Fitting an antibody Fv to a STAS/SEC14 domain-containing protein

The target, a STAS/SEC14 domain-containing protein from Hymenobacteraceae: MLAQEQSTVLQFGQASLRLVYDAKNGWIYGDWIGVHSLNSIQKGMNTLLEWIQQTGASKYLSDNTNIVGGWNTANEWLADVWTPLAVDAGMRYVAHVLAPGIFGQMSMEALEPQINNMVTLQLFDSIEDAQHWLSEQ

The starting Fv: VH: DVQLQQSGAELVRPGASVKLSCKASGYTITDSIVHWVKQTPVHGLEWIGAILVRFDHTAYSQKFKGKATKTADKSSSTAYMELRSLTSEDSAVYYCTIIESEGDYMQYWGQGTLVTVSS VL: DIVMTQSPKSMSMSVGERVTLSCKASENVRNLLSWYQQKPEQSPKLLIYGASNRATGVPDRFTGSGSATDFTLTLSSVQAEDLADYYCGQFIKLPVTFGAGTKLELK

Here is the predicted structure of the unmutated complex.
């Protein structure tokens, strides 16, 4: 279990994921930047899973403010493979800050009904509202 | 290279339904969002809704909920839109269009289908 | 819904003149703004995406600029084939919304 705030950046060409364990608030923060592929999503999410296992964090703050495009090709894997593993590791609550652009928004809207019975998921237009909600869980 | 071929003009009576089609060639729509747009002289371009084909996930403009139903057939790369309970206000040109998978813009447009509702 | 306001409603121009078309959004749309050209009896055609990127085959006399809420489409030297209706549309969130258009006519 991480006792202090830690961060890392995974770089995928022009895209990246910054993961932060926010020890003060007790959640993991994921800052997704740029155009992601199935491969980059899988690598980023698997690193997130390792962090959930190491920290025991039940809360994930997913920030898609700076993501570009959609990820609908990853939704099947996220729902069928990744989410069950994350729940087994202790994840319970996800606050998701929606990407700008309709492709990313429709990708998340298509994913939500597939996972919302496994985790408590809420979608937000702002990071501030997402943080507030997540702190109350 | 990419073409969207829409079904032919429709002349229909009030209260009827019509099902419009949009077939893609040179492009596989499975991982795309297919949009439908209405055009009239009075209202210009109006977004009706979209379908994310892989997951059969639809979104509708509030104005067109209950009026329009969208479906798609992955194997034939054909999207459909049914309009029901037609009135004269539904007389318009209807376009299908595709947003590229990594962009938020309408690059490929069908030729349009004229629907005329007359008594 | 995000309201897109285009001005002017129409304008008459001579060949070779510089034309500037305005599109204003009621909310911040970042750069998720596209411009479309529609000639008589034709479907809309993509001109500009991402506020400033020309689509393939679009002449470089077309320039898109702006961000957030204020956008312009500039034709550096209008040609006869540029007579059309011009629409902007925002793609930052659903529903997708378009401006009412600007009609460009030749004097």
């Amino acid at each position: 279990m991480l006792a202090q705030e830690q961060s890392t950046v995974l770089q995928f060409g022009q895209a990246s994921l910054r993961l932060v364990y926010d020890a003060k608030n007790g959640w993991i923060y994921g800052d997704w930047i740029g155009v992601h592929s199935l491969n980059s999503i899988q690598k980023g999410m698997n690193t997130l899973l390792e962090w959930i296992q190491q920290t025991g964090a039940s809360k994930y703050l997913s920030d898609n403010t700076n993501i570009v495009g959609g990820w609908n090709t990853a939704n099947e894997w996220l729902a069928d493979v990744w989410t069950p593993l994350a729940v087994d590791a202790g994840m319970r609550y996800v606050a998701h800050v929606l990407a700008p652009g309709i492709f990313g928004q429709m990708s998340m809207e298509a994913l939500e009904p597939q996972i919302n019975n496994m985790v408590t998921l809420q979608l937000f237009d702002s990071i501030e509202d997402a943080q507030h909600w997540l702190s109350e869980q | 290279d990419v073409q969207l071929q829409q079904s032919g003009a429709e002349l229909v009576r009030p209260g009827a339904s019509v099902k419009l089609s949009c077939k893609a060639s040179g492009y596989t729509i499975t991982d795309s969002i297919v949009h439908w747009v209405k055009q009239t002289p009075v209202h210009g371009l109006e977004w009706i809704g979209a379908i994310l084909v892989r997951f059969d996930h639809t979104a509708y403009s509030q104005k067109f909920k209950g009026k329009a139903t969208k479906t798609a057939d992955k194997s034939s790369s054909t999207a459909y839109m049914e309009l029901r309970s037609l009135t004269s206000e539904d007389s318009a040109v209807y376009y299908c269009t595709i947003i590229e998978s990594e962009g938020d813009y309408m690059q490929y447009w069908g030729q349009g289908t004229l629907v005329t509702v007359s008594s | 819904d995000i309201v897109m306001t285009q001005s002017p409603k129409s304008m008459s121009m001579s060949v070779g003149e510089r034309v500037t078309l305005s599109c204003k959004a009621s909310e911040n749309v970042r750069n998720l703004l596209s411009w479309y050209q529609q000639k008589p009896e034709q479907s809309p055609k993509l001109l500009i995406y991402g506020a400033s990127n020309r689509a393939t085959g679009v002449p470089d006399r077309f320039t898109g600029s702006g961000s957030a809420t204020d956008f312009t489409l500039t034709l550096s030297s209008v040609q006869a084939e540029d007579l059309a209706d011009y629409y902007c549309g925002q793609f930052i969130k659903l529903p997708v919304t378009f401006g009412a258009g600007t009609k460009l006519e030749l004097k």

The site combines a target loop, Leu98 to Gly101, with the helical stretch after it, which presents greasy Ile102, Phe103 and Met106 alongside polar Gln105 and Glu109. Thr65, Asn72 and Thr73 lie nearby. Binder residues are marked HC (heavy chain) or LC (light chain) and numbered sequentially along each chain; all others are the target's.

Every structure and outcome here is a computer prediction, with nothing measured in the lab. Each trial is compared with the reference, the best design so far.

Trial 1 combines HC Asp31Gly and HC Ala59Gly, and is predicted to bind far worse. In the starting design, HC Asp31 in CDR-H1 only brushes Asn72, Thr73 and Phe103, while HC Ala59 in CDR-H2 grazes Met106. The variant cannot be placed confidently on the target. Such light contacts hardly explain that, though two glycines might loosen the loops.

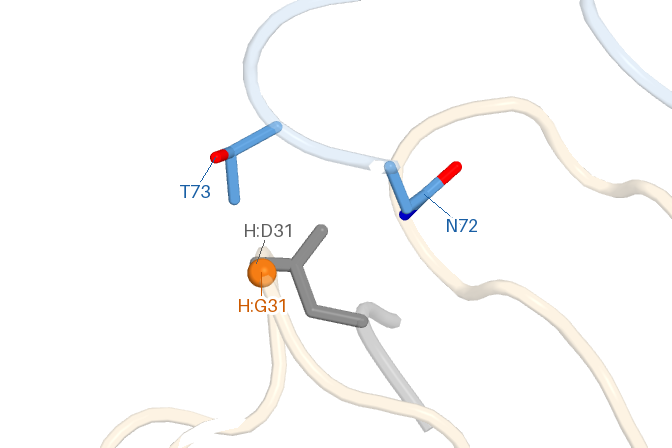
HC Asp31Gly near Asn72 and Thr73, with the old side chain gray, the new one orange and target residues blue. Dashes in these pictures mark polar contacts in a single prediction; a bond that most other predictions lack is treated as absent in the text.

Trial 2, HC Asp31Gln with LC Ile92Val, comes out far behind in the prediction. LC Ile92 in CDR-L3 rests on Pro100 and uses its backbone to hydrogen bond with Gly101 and Gln105. Valine could in principle do the same, while glutamine removes a negative charge. No reliable complex emerges to tell their effects apart.

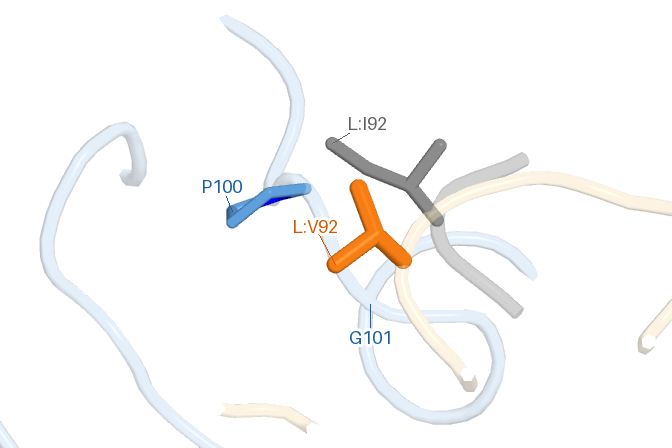
LC Ile92Val beside Pro100 and Gly101.

Trial 3 pairs HC Asp31Gln with HC Ile51Leu and is far inferior by the score. HC Ile51 in CDR-H2 scarcely reaches Met106, yet the binding arrangement again becomes uncertain. Suspicion falls on losing HC Asp31, the common thread so far, although it has not been changed alone.

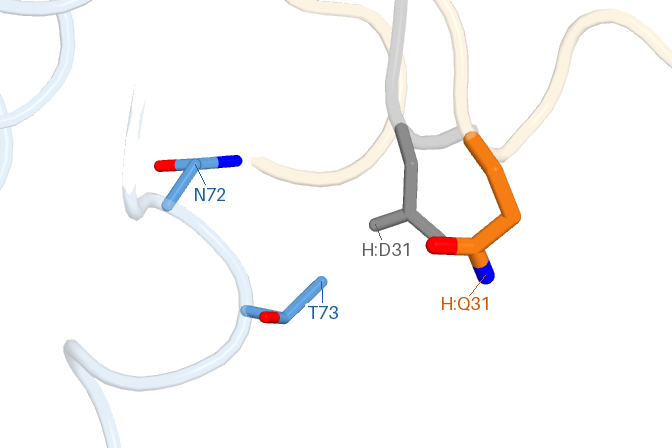
HC Asp31Gln near Asn72 and Thr73.

Trial 4 makes LC Leu32Phe and LC Lys93Arg, and is predicted to bind better. In CDR-L1, the leucine touches Pro100, whereas phenylalanine covers both Pro100 and Gly101. A flat ring plausibly suits a proline and the exposed backbone of a glycine. LC Arg93, like the lysine, only skims Ile102 and Gln105. Elsewhere, HC His57 reaches Met106 and LC Leu94 meets Gln105, while LC Ile92 loses its bond to Gln105. Both substitutions enter the reference.

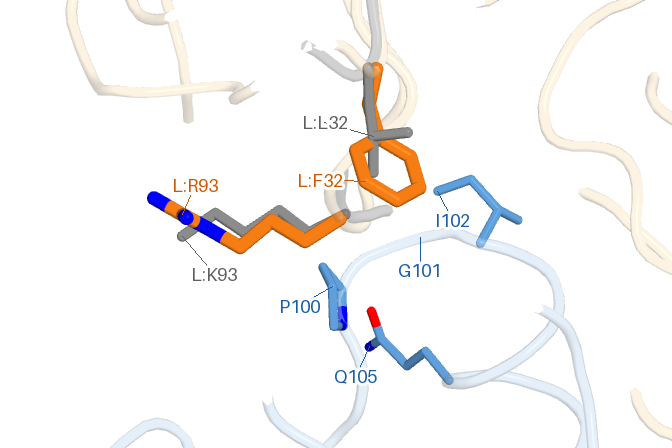
LC Leu32Phe and LC Lys93Arg with Pro100, Gly101, Ile102 and Gln105.

Trial 5 brings together HC Phe55His, HC Ile99Ser and LC Ile92Val, and comes out ahead in the prediction. HC Phe55 in CDR-H2 lies against Asn72, Asn75 and Ala110. Histidine keeps a ring there and adds hydrogen bonds to Asn75 and the Asn72 backbone, so it may better match this polar patch. HC Ser99 in CDR-H3 still touches Phe103, and LC Val92 keeps the contacts with Pro100 and Gly101, suggesting valine was not the main trouble in trial 2. All three are carried forward.

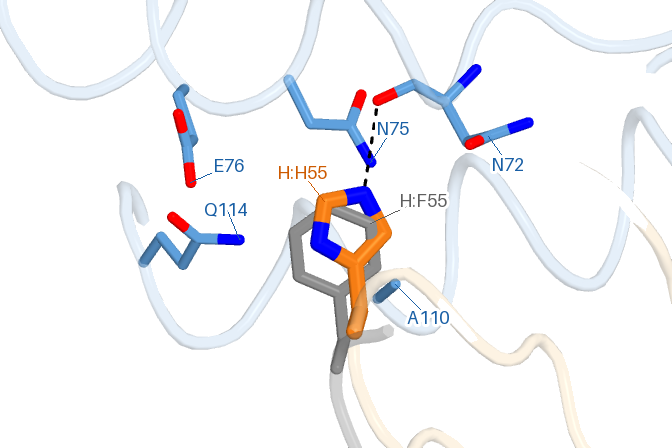
HC Phe55His among Asn72, Asn75, Glu76, Ala110 and Gln114.

Trial 6 tries HC Ile33Glu, LC Arg30Lys and LC Leu94Glu, which together are expected to hurt badly. HC Ile33 in CDR-H1 sits on Ile102, Phe103 and Met106; glutamate loses Ile102 and puts a charge against the other two. LC Glu94 in CDR-L3 gives up the leucine's contacts with Gln105 and Met106 and approaches the like charge of Glu109. LC Lys30 preserves the arginine's bond to the Thr65 backbone, making the acids the likelier culprits.

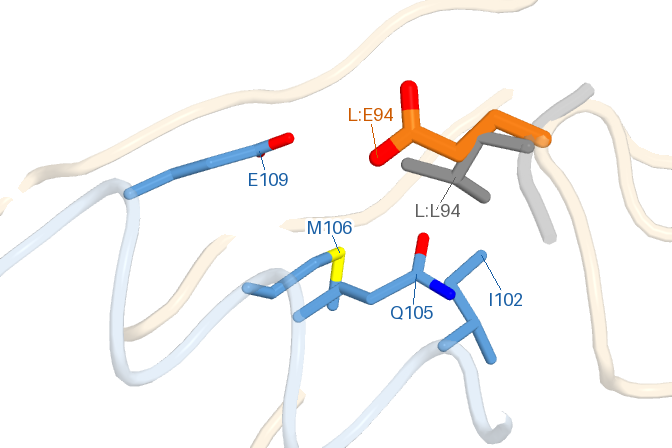
LC Leu94Glu with Ile102, Gln105, Met106 and Glu109.

Trial 7, with HC Ser101Asp, HC Asp104Asn and LC Leu94Tyr, is predicted to bind much worse. In CDR-H3, HC Asp101 loses the serine's snug contact with Phe103. HC Asn104 still bonds to the backbone of Ile102 and Phe103, but lacks the aspartate's charge, which should suit the start of a helix. LC Tyr94 trades a backbone bond to Gln105 for a bond to Glu109. The contacts alone do not account for so large a drop.

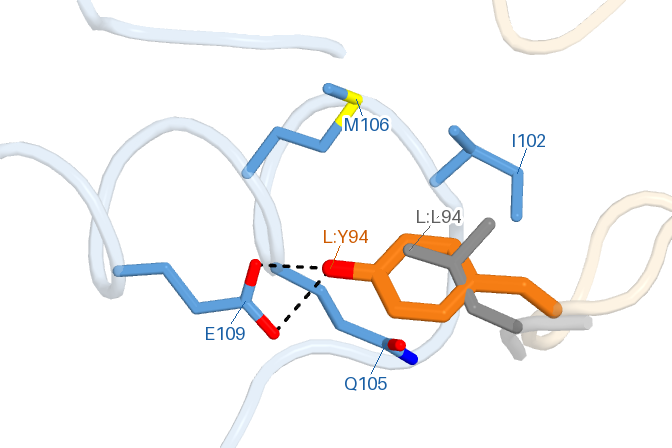
LC Leu94Tyr with Ile102, Gln105, Met106 and Glu109.

In trial 8, HC Asp31Pro and HC Ala50Asp leave the design far inferior by the score. No dependable complex is modelled. HC Ala50 in CDR-H2 sits against Met106, where an acid would probably be costly to bury, and proline could distort CDR-H1. Either might be responsible.

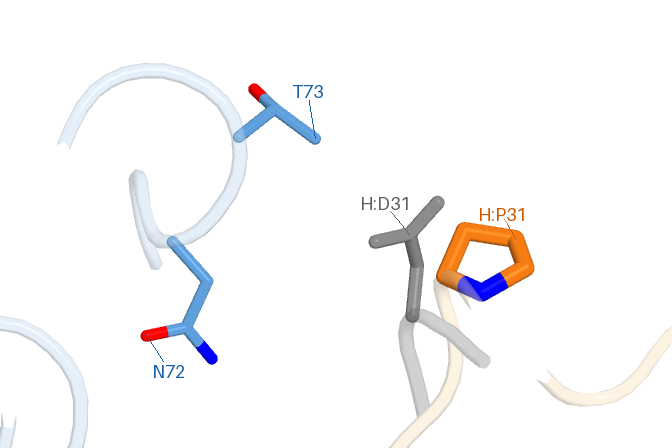
HC Asp31Pro near Asn72 and Thr73.

Trial 9 introduces HC Leu52Asp, HC His57Tyr and LC Phe91Tyr, and is superior by the score. In CDR-H2, HC Asp52 largely gives up the leucine's contacts with Asn72 and Met106, while HC Tyr57 matches the histidine, touching Met106 and Ala110 and bonding to Glu109. LC Tyr91 in CDR-L3 stays on Ile102 but loses a backbone bond. HC His55 swaps its earlier hydrogen bonds for one to the Thr73 backbone. These exchanges offer no clear explanation for the gain. The reference takes all three.

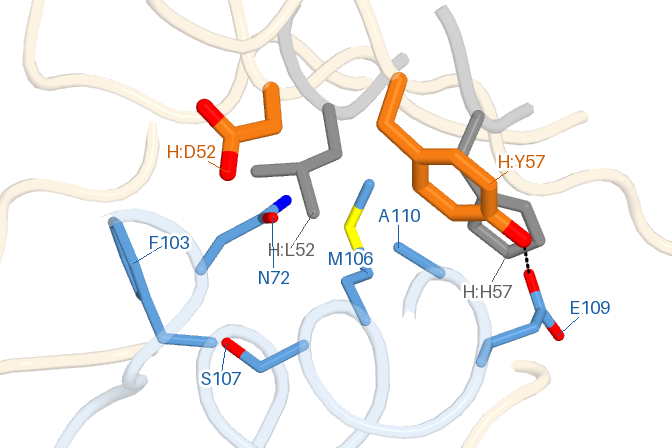
HC His57Tyr and HC Leu52Asp with Asn72, Phe103, Met106, Ser107, Glu109 and Ala110.

Trial 10 combines HC Glu100Leu, HC Asp104Ser and LC Val96Thr, and falls far behind in the prediction. The model finds no convincing placement. HC Glu100 and LC Val96 only graze Phe103 and Ile102, respectively, but HC Asp104 bonds to the backbone of both. A shorter, neutral serine may be unable to hold that anchor.

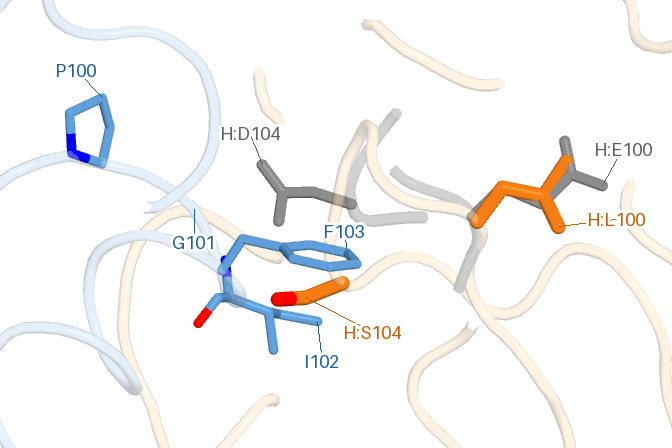
HC Asp104Ser and HC Glu100Leu, laid onto the earlier design's pose, beside Pro100, Gly101, Ile102 and Phe103.

Trial 11 makes HC Tyr57His, HC Ser101Pro and LC Tyr91Phe, and is predicted to bind worse. HC His57 keeps the tyrosine's packing but misses the Glu109 bond, and LC Phe91 stays on Ile102. HC Pro101, like the serine, is only loosely near Phe103, but HC Asp104 loses its bond to that residue's backbone. The proline may be bending CDR-H3.

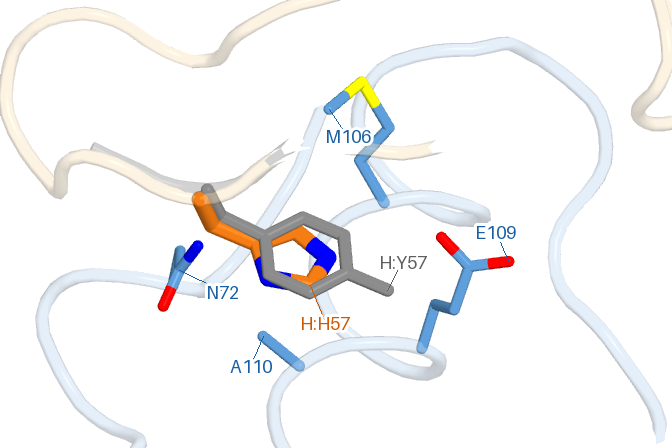
HC Tyr57His with Asn72, Met106, Glu109 and Ala110.

Trial 12 pairs HC His35Ser with HC Tyr57His, a combination expected to help. HC Ser35 in CDR-H1 draws back from Ile102, which the histidine touched, perhaps easing crowding. This time HC His57 keeps the Glu109 bond, so histidine alone seems unlikely to explain trial 11. As in that trial, HC Asp52 gains a hydrogen bond to Asn72. Both substitutions join the reference.

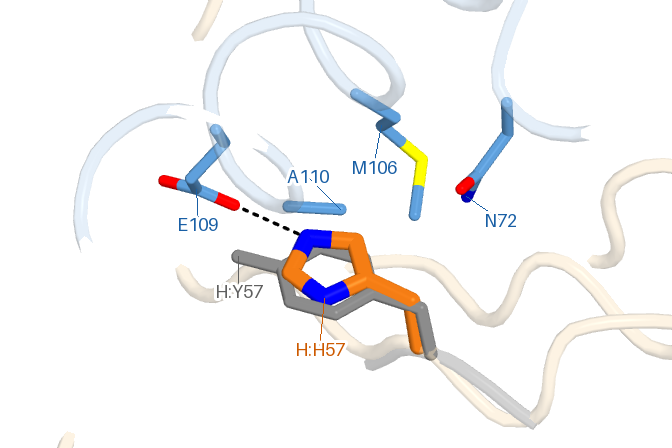
HC Tyr57His shown against Asn72, Met106, Glu109 and Ala110.

Trial 13, HC Asp52Phe with HC Ser99Arg and LC Phe32Tyr, is expected to hurt greatly. HC Phe52 touches Asn72 but cannot hydrogen bond to it, and HC His57 turns to Asn72, leaving Met106 and Glu109. HC Arg99 remains peripheral to Phe103, and LC Tyr32 keeps the phenylalanine's contacts. Added bulk in the heavy chain is a plausible cause.

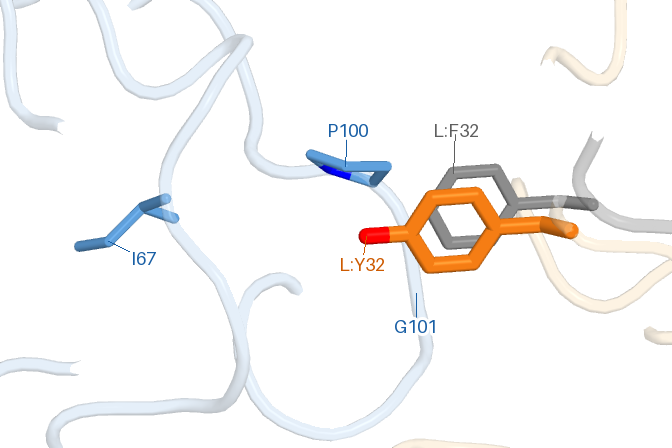
LC Phe32Tyr beside Ile67, Pro100 and Gly101.

Trial 14 applies HC Ile33Leu, HC His55Ser and LC Tyr91Ile, and comes out far behind in the prediction. HC Leu33 meets the same hydrophobic trio as isoleucine, and LC Ile91 sits closer to Ile102 than the tyrosine did. HC Ser55 bonds to Asn72 but loses Thr73. Meanwhile HC His57 lets go of Glu109 and LC Phe32 leaves Gly101, losses that may outweigh the new contacts.

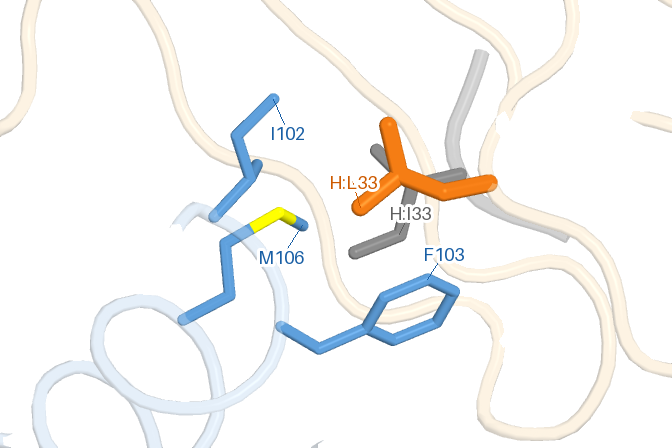
HC Ile33Leu with Ile102, Phe103 and Met106.

The best design overall is the one from trial 12: VH: DVQLQQSGAELVRPGASVKLSCKASGYTITDSIVSWVKQTPVHGLEWIGAIDVRHDHTAYSQKFKGKATKTADKSSSTAYMELRSLTSEDSAVYYCTISESEGDYMQYWGQGTLVTVSS VL: DIVMTQSPKSMSMSVGERVTLSCKASENVRNFLSWYQQKPEQSPKLLIYGASNRATGVPDRFTGSGSATDFTLTLSSVQAEDLADYYCGQYVRLPVTFGAGTKLELK

It is predicted to bind far better than the start, with a confidently modelled interface. It carries HC Ser35, Asp52, His55 and Ser99, plus LC Phe32, Tyr91, Val92 and Arg93. In this complex, LC Arg93 forms a salt bridge with Asp125 and bonds to the Ala99 backbone.

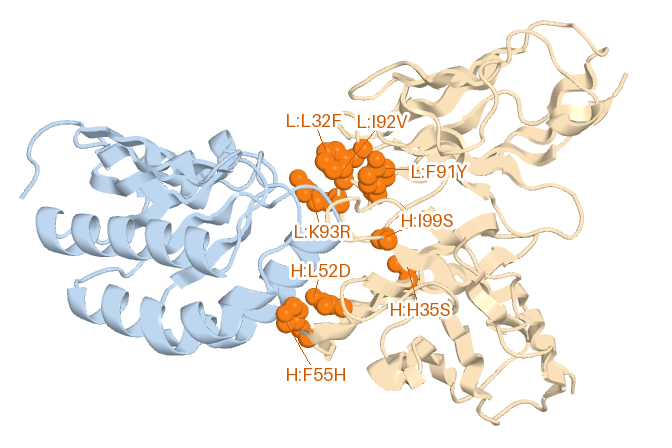
The final complex, with the target pale blue, the binder pale orange and side chains that differ from the start as orange spheres.

Since no substitution was tried alone, the lessons are inferences. The predictions favor aliphatic side chains over Ile102, Phe103 and Met106, supplied by HC Ile33, HC Ala50 and LC Leu94. They favor LC Phe32 and LC Val92 against Pro100 and Gly101, with HC Asp104 holding the backbone of Ile102 and Phe103. The rim appears to want polar partners: HC Asp52 for Asn72, HC His55 for Thr73, HC His57 for Glu109, LC Arg30 for Thr65 and LC Arg93 for Asp125.

The predictions disfavor acids on the hydrophobic patch or beside Glu109, and designs that replace HC Ser101 or HC Asp104 or lose the Glu109 bond. They also favor keeping HC Asp31: despite its faint contacts, every variant without it lacks a confidently modelled complex.